Substitutions in a nanobody against a coral GIY-YIG domain-containing protein

Target, a GIY-YIG domain-containing protein from Scleractinia, possibly a single domain of it: MVSNICTRLLKKEWRLYELDRVPHLEGIYIIGITGRDKSDSYEETNVLYVGRTNDVHRRLGEHTRQNLKIDEFVKNQFEKNKGRDLRVKWIEEKNDDHTEKEYIDCIAKKLGYSPEYNIRR

Starting binder, a 114-residue nanobody (VHH): QVQLVETGGGLVQPGGSLRLSCTASGFTAGILAMTWYRQAPGKQRELVAVIGLLAKYTNYTDSVRGRFTISRDNTKNMVYLQMNSLKPEDTAVYYCNVRGGSSWGQGTQVTVSS

In silico complex, binder last:
């Protein structure tokens, strides 16, 4: 297997984007969007964005009100469907263990695509 | 109910070009990362190309890299596959889907023959 630094994060269960259930912790989080076909019970969550922060609760809140490209997507999802297809997950980790770029690269290698809101173009 | 509609296939000579189109509807989150697959007679369906939601990420199976281009127009919920320099081994029914999707369209037949 390639690098394992992101394995613990990727194994976490996806959760709804519900700020009151998000702890105040230092760590790495990912934001995803779920598509599903109700008739076949299909569900797939695409990883959109990887972030590192000293406070996951605060940072996920900021994504609902600020103006990064990912923030505009998050706001649009809340406006259109109360965010019901947004997903998040996170792990606690001190800032000096691994960089955000190392996590992005690890995730892209394991998933076969890069988180597109982290791509600078 | 998810509906996937593939169009644009046909019969072409080697070296020719075709442009396939895919309309995807019925997903609760709109268009996700989308993939073109193909299936030749007697073979398993194989991945051809993938495009991310924002069209910033694309990737291709090795046998089509440099000849095929995946693209999308999210204002129309359309995904496309431009196929250039077609070869007889590209002959297959082509399908679009989300990764891991279990609902399939009818596909569109591409036949490359003299």
């Amino acid at each position: 297997m390639v690098s394992n630094i992101c394995t613990r994060l990727l194994k976490k269960e996806w959760r709804l984007y519900e700020l009151d259930r998000v702890p105040h912790l230092e760590g790495i989080y990912i934001i995803g969007i779920t598509g599903r076909d109700k008739s076949d019970s299909y569900e797939e969550t695409n990883v959109l964005y990887v972030g590192r922060t000293n406070d996951v609760h605060r940072r996920l809140g900021e994504h609902t009100r600020q103006n990064l490209k990912i923030d505009e997507f998050v706001k649009n999802q809340f406006e259109k469907n109360k965010g019901r297809d947004l997903r998040v997950k996170w792990i606690e980790e001190k800032n000096d263990d691994h960089t955000e770029k190392e996590y992005i690269d690890c995730i892209a290698k394991k998933l076969g695509y890069s988180p597109e809101y982290n791509i600078r173009r | 109910q998810v509906q996937l509609v593939e169009t644009g296939g046909g019969l072409v000579q080697p070296g020719g070009s075709l442009r396939l189109s895919c309309t995807a509807s019925g997903f609760t989150a709109g268009i996700l990362a989308m993939t073109w697959y193909r299936q030749a007679p007697g073979k398993q369906r194989e991945l051809v190309a993938v495009i991310g939601l924002l069209a910033k990420y694309t990737n291709y199976t090795d046998s089509v890299r440099g000849r095929f281009t995946i693209s999308r127009d999210n204002t129309k919920n359309m995904v496309y596959l431009q196929m250039n320099s077609l070869k007889p081994e590209d002959t297959a029914v082509y399908y679009c889907n989300v990764r891991g999707g279990s609902s399939w369209g009818q596909g569109t037949q591409v036949t490359v023959s003299s």

The site runs from target strand residues Ile33, Gly35, Arg36 and Asn46, and the loop carrying Asp37 and Tyr42, to Phe73 and the stretch from Leu111 to Arg121. In the starting binder, CDR1 lies against the strands, CDR2 gathers around target Glu116 through backbone hydrogen bonds, and CDR3 reaches target Tyr42 and Leu111. Numbering is sequential along each chain and follows no antibody scheme. All structures and binding outcomes here are computed, not measured. Each design is made from the running best, initially the starting binder.

(1) The binding prediction for binder glycine 52 to proline, in CDR2, is a loss. Gly52 only grazes target Glu116, but it immediately precedes the residues whose backbone bonds to that glutamate. The variant cannot be placed reliably on the target. Proline permits far fewer backbone angles than glycine and may distort this loop.

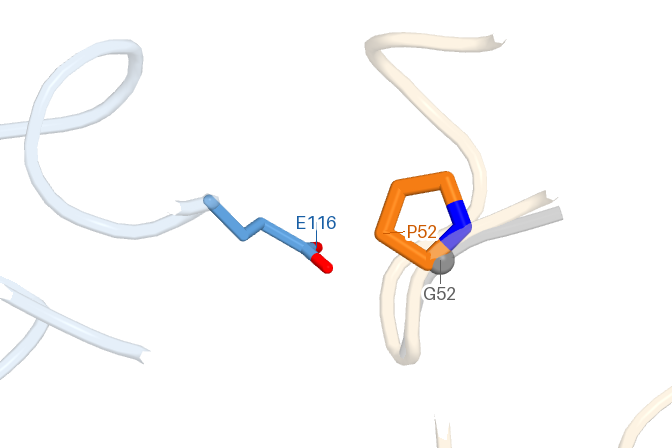
Binder glycine 52 to proline beside target Glu116, with the old side chain in gray, the new in orange and target residues in blue. Each close-up shows one of several predicted models, with close polar atoms joined by dashes; only those that persist from model to model count as bonds in the text.

(2) With binder glycine 26 to aspartate, in CDR1, the modelled grip on the target loosens. Gly26 sits at the edge of the interface, just brushing target Arg36. An acid might seem a natural partner for that arginine, but no dependable complex emerges. Lost backbone freedom or repulsion from target Asp37 could be responsible.

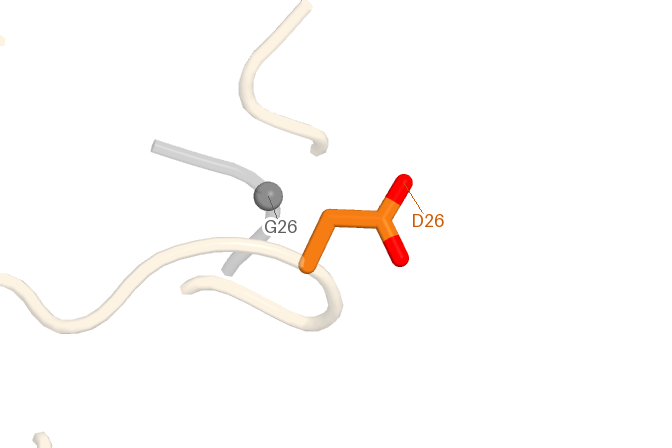
Binder glycine 26 to aspartate, overlaid on the earlier pose, with no target residue close enough to draw.

(3) Binder arginine 99 to histidine with glycine 101 to tyrosine, both in CDR3, versus the running best: the variant is predicted to bind more weakly. Arg99 links two parts of the site, hydrogen bonding through its own backbone to target Tyr42 and through its side chain to the backbone of target Leu111. Gly101 lightly touches Tyr42. Histidine may be too short or tyrosine too bulky, but the variant's placement is uncertain and the effects cannot be separated.

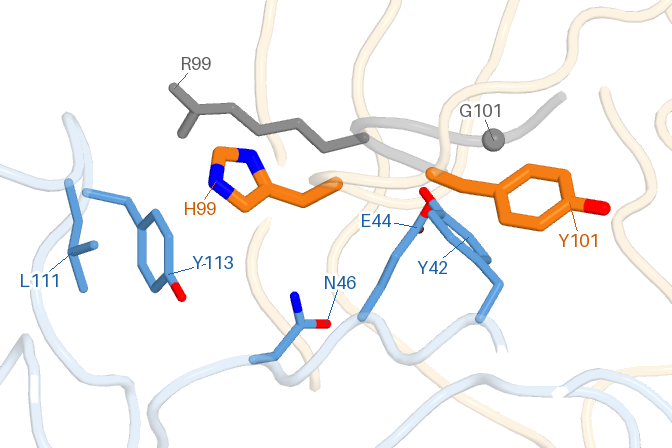
Binder arginine 99 to histidine and glycine 101 to tyrosine, with target Tyr42, Glu44, Asn46, Leu111 and Tyr113.

(4) Relative to the running best, a binder with glycine 26 to aspartate and leucine 54 to lysine is expected to bind worse. In CDR2, Leu54 rests against target Glu116 and Tyr117, and its backbone bonds to Glu116. The variant has no well-defined binding mode. Because Asp26 is already unfavorable alone, this says little about lysine at position 54.

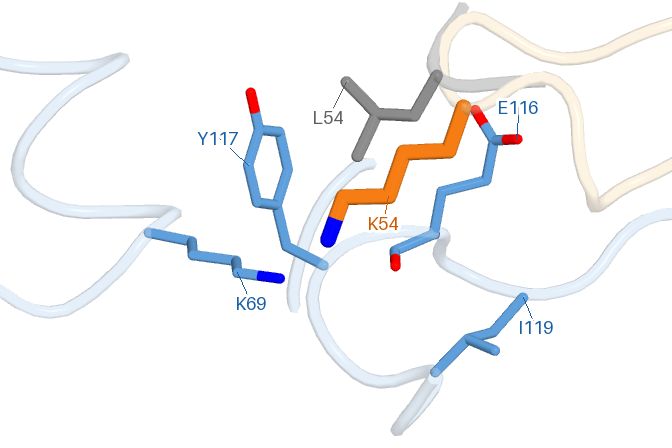
Binder leucine 54 to lysine, overlaid on the earlier pose, with target Lys69, Glu116, Tyr117 and Ile119.

(5) Introducing binder arginine 99 to glutamate gives a decline in computed binding. The new contacts are unresolved, but a glutamate side chain cannot donate the hydrogen bond that arginine gives to the backbone of target Leu111. It also brings negative charge near target Glu44. Either may contribute, and a preference for a long hydrogen bond donor would also fit the histidine design.

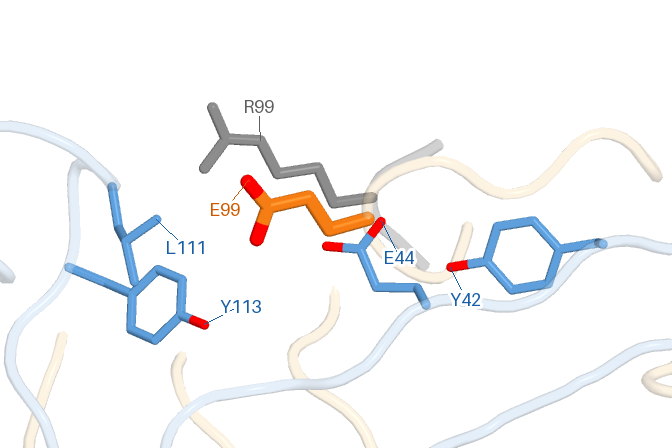
Binder arginine 99 to glutamate, overlaid on the earlier pose, with target Tyr42, Glu44, Leu111 and Tyr113.

(6) If binder isoleucine 31 to phenylalanine and leucine 53 to phenylalanine are made together, predicted binding improves. In CDR1, Ile31 has no steady target contact, whereas Phe31 lies against target Ile33 and bonds through its backbone to Asn46. In CDR2, Phe53 keeps leucine's contact with target Phe73 and its backbone bond to Glu116, and also reaches Leu48 and Tyr117. The larger rings plausibly cover more hydrophobic surface, although neither can be credited alone. Elsewhere, binder Val2 shifts from target Asp37 to Tyr42, binder Ala33 trades its backbone bond to Asn46 for contact with Tyr113, and binder Arg99 loses its backbone bond to Tyr42. Both substitutions are carried forward.

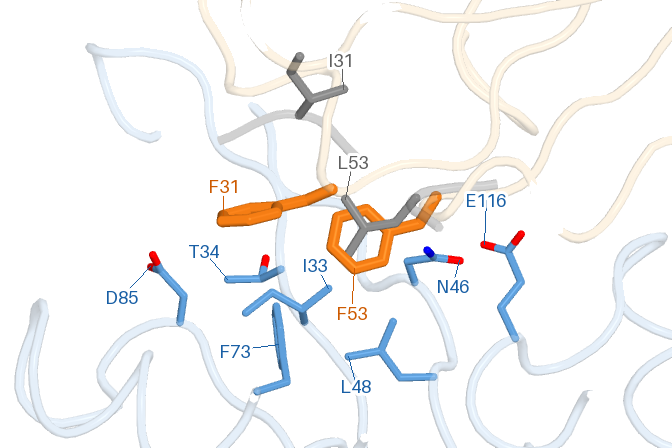
Binder isoleucine 31 and leucine 53 to phenylalanine, with target residues including Ile33, Asn46, Leu48, Phe73 and Glu116.

(7) The binding prediction for binder phenylalanine 27 to methionine with phenylalanine 31 to tryptophan, both in CDR1, is a gain. Phe27 leans on target Asp37, while Met27 meets Gly35 and Tyr42. Trp31 preserves the contact with target Ile33 and the backbone bond to Asn46. Binder Thr28 gains a backbone-to-backbone hydrogen bond with target Arg36, binder Leu32 reaches Tyr42, and binder Arg99 recovers its bond to Tyr42. The pair appears to seat the loop better, with each substitution's share unknown, and this becomes the running best.

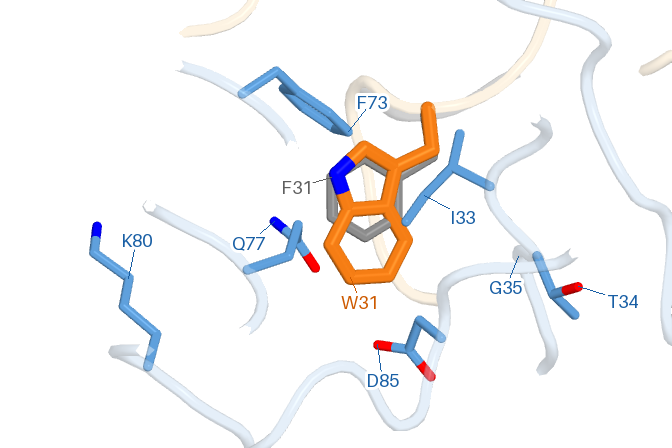
Binder phenylalanine 31 to tryptophan, with target residues including Ile33, Gly35, Phe73 and Gln77.

(8) With binder alanine 55 to proline, in CDR2, the modelled grip loosens sharply. The backbone of Ala55 hydrogen bonds to target Glu116. Proline has no amide hydrogen to donate and may also bend the neighboring backbone away from the carboxylate. This remains an inference, since the variant adopts no trustworthy position on the target.

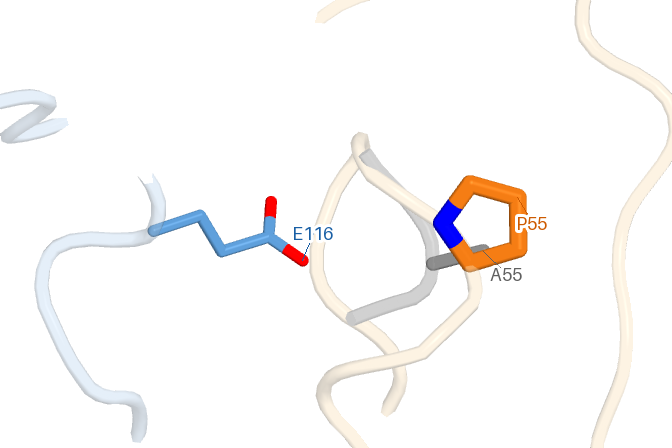
Binder alanine 55 to proline, overlaid on the earlier pose, with target Glu116.

(9) Binder glycine 101 to serine versus the running best: the variant is predicted to bind more tightly. Where glycine only skims target Tyr42, serine packs against it, and binder Arg99 gains contact with target Glu44. A small side chain seems to fill spare room beside the ring. Ser101 is retained.

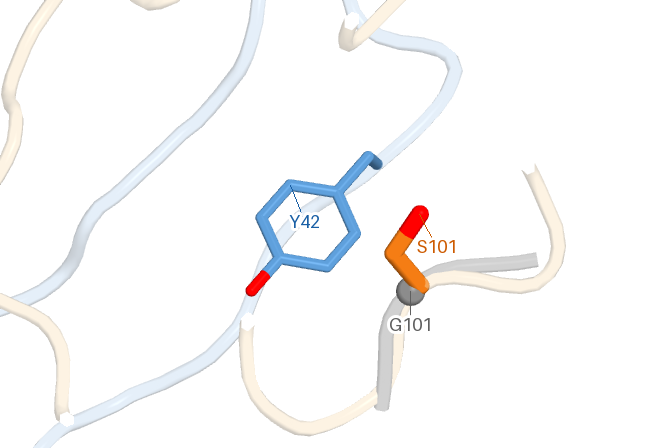
Binder glycine 101 to serine, with target Tyr42.

(10) Relative to the running best, a binder with alanine 33 to proline, in CDR1, is expected to bind better. Pro33 keeps alanine's contact with target Tyr113 and adds Asn46. Packing against target Arg36 passes from binder Met27 to Thr28. Unlike Ala55, Ala33 by now makes no backbone hydrogen bond to the target, so the ring can plausibly add surface and stiffness at little cost. Pro33 is carried forward.

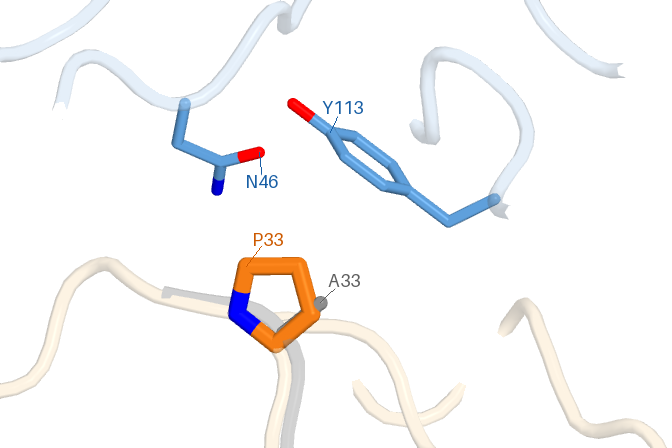
Binder alanine 33 to proline, with target Asn46 and Tyr113.

(11) Introducing binder threonine 28 to serine and leucine 32 to phenylalanine, both in CDR1, gives a large decline in computed binding. Thr28 packs against target Arg36 and bonds to its backbone through both main chain and side chain, whereas Ser28 merely brushes Gly35. Leu32 fits against target Tyr42, Glu44 and Asn46; of these Phe32 keeps only Glu44, while adding Gly35. Binder Met27 gains target Asp37, but binder Arg99 loses its packing against Glu44. The missing methyl group, the bulkier ring or both may pull CDR1 out of alignment.

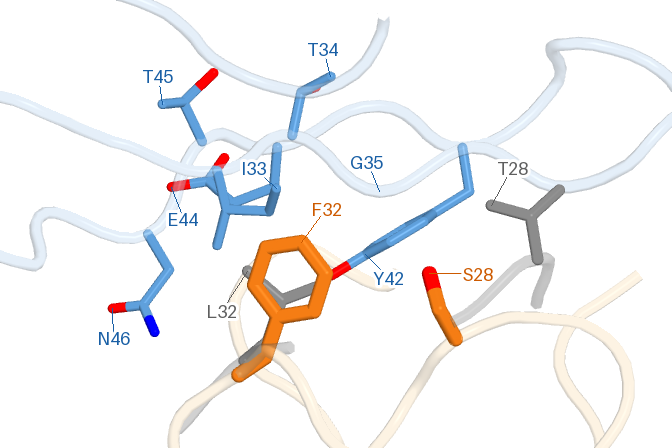
Binder threonine 28 to serine and leucine 32 to phenylalanine, with target residues including Gly35, Tyr42, Glu44 and Asn46.

(12) If binder proline 33 is changed to lysine, predicted binding is severely compromised. Pro33 nestles against target Asn46 and Tyr113, and the lysine variant yields no reliable complex. A space that accepts alanine and proline probably cannot accommodate a long, charged side chain.

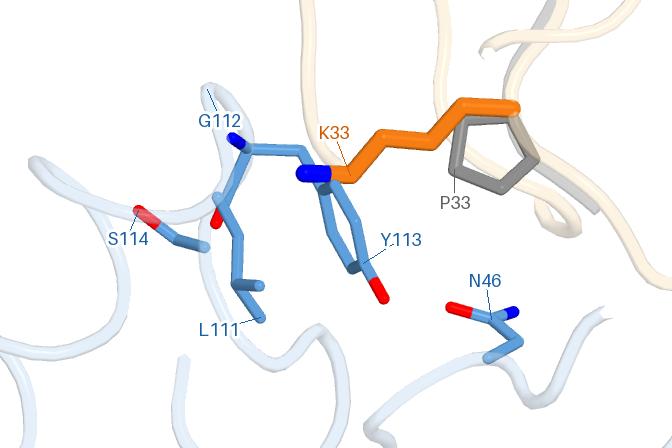
Binder proline 33 to lysine, overlaid on the earlier pose, with target residues including Asn46, Leu111 and Tyr113.

(13) The binding prediction for binder methionine 27 to phenylalanine with lysine 56 to leucine is essentially no change. Met27 now makes only glancing contact with target Arg36, Asp37 and Tyr42; Phe27 settles on Asp37, and binder Thr28 loses its packing against Arg36. In CDR2, Leu56 keeps lysine's backbone bond to target Glu116 and its packing against Glu116 and Ile119. It loses the hydrogen bond to the Ile119 backbone and exchanges Arg121 for Arg120. Neither Met27 nor a positive charge at position 56 seems essential, although opposing effects could cancel. The running best is unchanged.

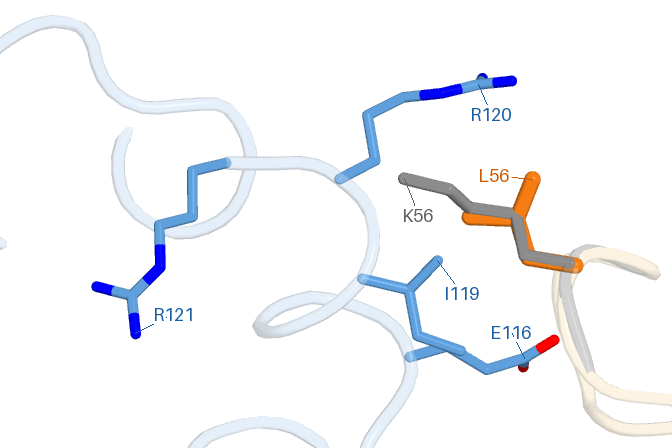
Binder lysine 56 to leucine, with target Glu116, Ile119, Arg120 and Arg121.

(14) With binder phenylalanine 53 to asparagine and glycine 100 to glutamate, the modelled grip loosens greatly. At this stage the only steady contact of Phe53 is its backbone bond to target Glu116, while Gly100, in CDR3, grazes target Tyr42 and Glu44. The variant cannot be positioned with confidence, and these contacts alone do not explain so large a loss. A polar group near target Leu48 and Phe73, or an acid near Glu44, could be the cause.

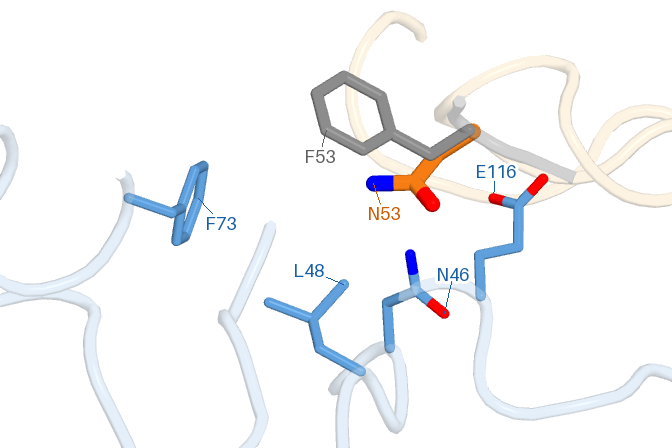
Binder phenylalanine 53 to asparagine, overlaid on the earlier pose, with target Asn46, Leu48, Phe73 and Glu116.

(15) Binder lysine 56 to aspartate versus the running best: the variant is predicted to bind far more weakly. Lys56 extends along target Glu116, Ile119 and Arg121, while the contacts of Asp56 remain undetermined. Aspartate lacks the aliphatic surface that lysine and leucine share, and it probably repels Glu116, on which CDR2 is anchored.

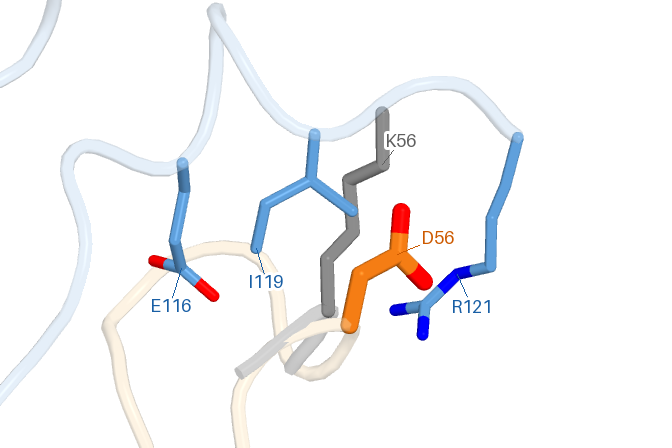
Binder lysine 56 to aspartate, overlaid on the earlier pose, with target Glu116, Ile119 and Arg121.

(16) Relative to the running best, a binder with glycine 26 to threonine and leucine 54 to tyrosine is expected to bind much worse. Gly26 lies at the fringe of target Arg36, Asp37 and Lys38, and Leu54 rests on target Glu116 and Tyr117. No convincing bound arrangement is found. A need for glycine at position 26 would also fit the aspartate designs, but crowding by tyrosine cannot be excluded.

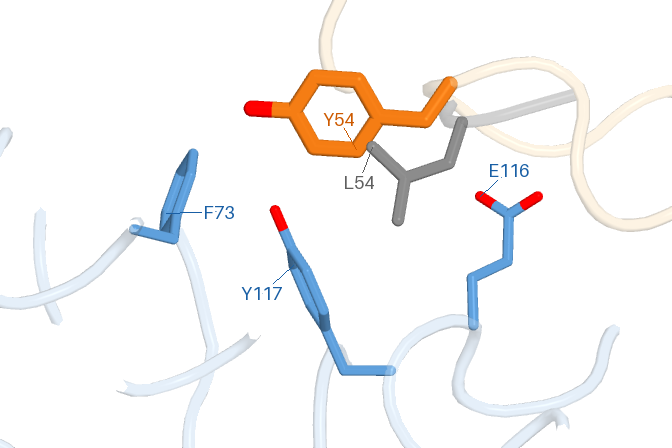
Binder leucine 54 to tyrosine, overlaid on the earlier pose, with target Phe73, Glu116 and Tyr117.

Design 10 is the best overall and is predicted to bind far better than the starting binder, with a confidently modelled interface. It differs from the start by Met27, Trp31, Pro33, Phe53 and Ser101.

Final binder: QVQLVETGGGLVQPGGSLRLSCTASGMTAGWLPMTWYRQAPGKQRELVAVIGFLAKYTNYTDSVRGRFTISRDNTKNMVYLQMNSLKPEDTAVYYCNVRGSSSWGQGTQVTVSS

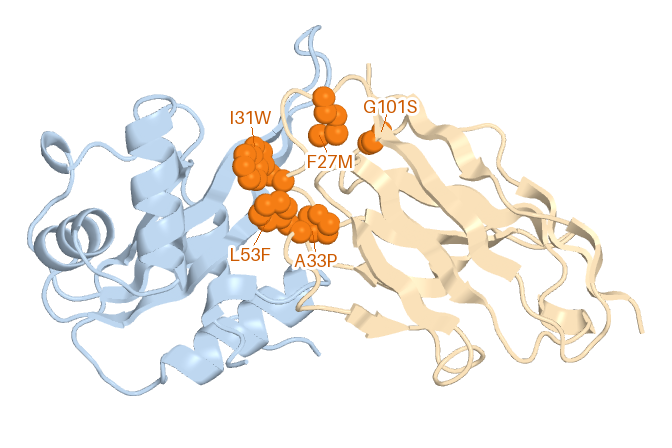
The final complex, with the target in pale blue, the binder in pale orange and side chains that differ from the start as orange spheres.

Against this target, the predictions favor a CDR2 whose backbone, from position 53 to 57, hydrogen bonds to target Glu116. The favored loop has phenylalanine at 53, leucine at 54, a side chain with aliphatic length at 56, and the unvaried Tyr57 against target Tyr113 and Ser114. In CDR1, they favor threonine at 28 against target Arg36, a large aromatic at 31 against target Ile33 and Phe73, leucine at 32, and a compact proline at 33 against target Asn46 and Tyr113. The preferences at 28, 31, 32, 53 and 54 rest on paired substitutions only. In CDR3, they favor serine at 101 against target Tyr42, and arginine at 99, which bonds to target Tyr42 and Leu111 and forms a salt bridge with Glu44 in the final model. They disfavor proline at binder positions 52 and 55, lysine at 33, and acidic side chains at 26, 56 and 99.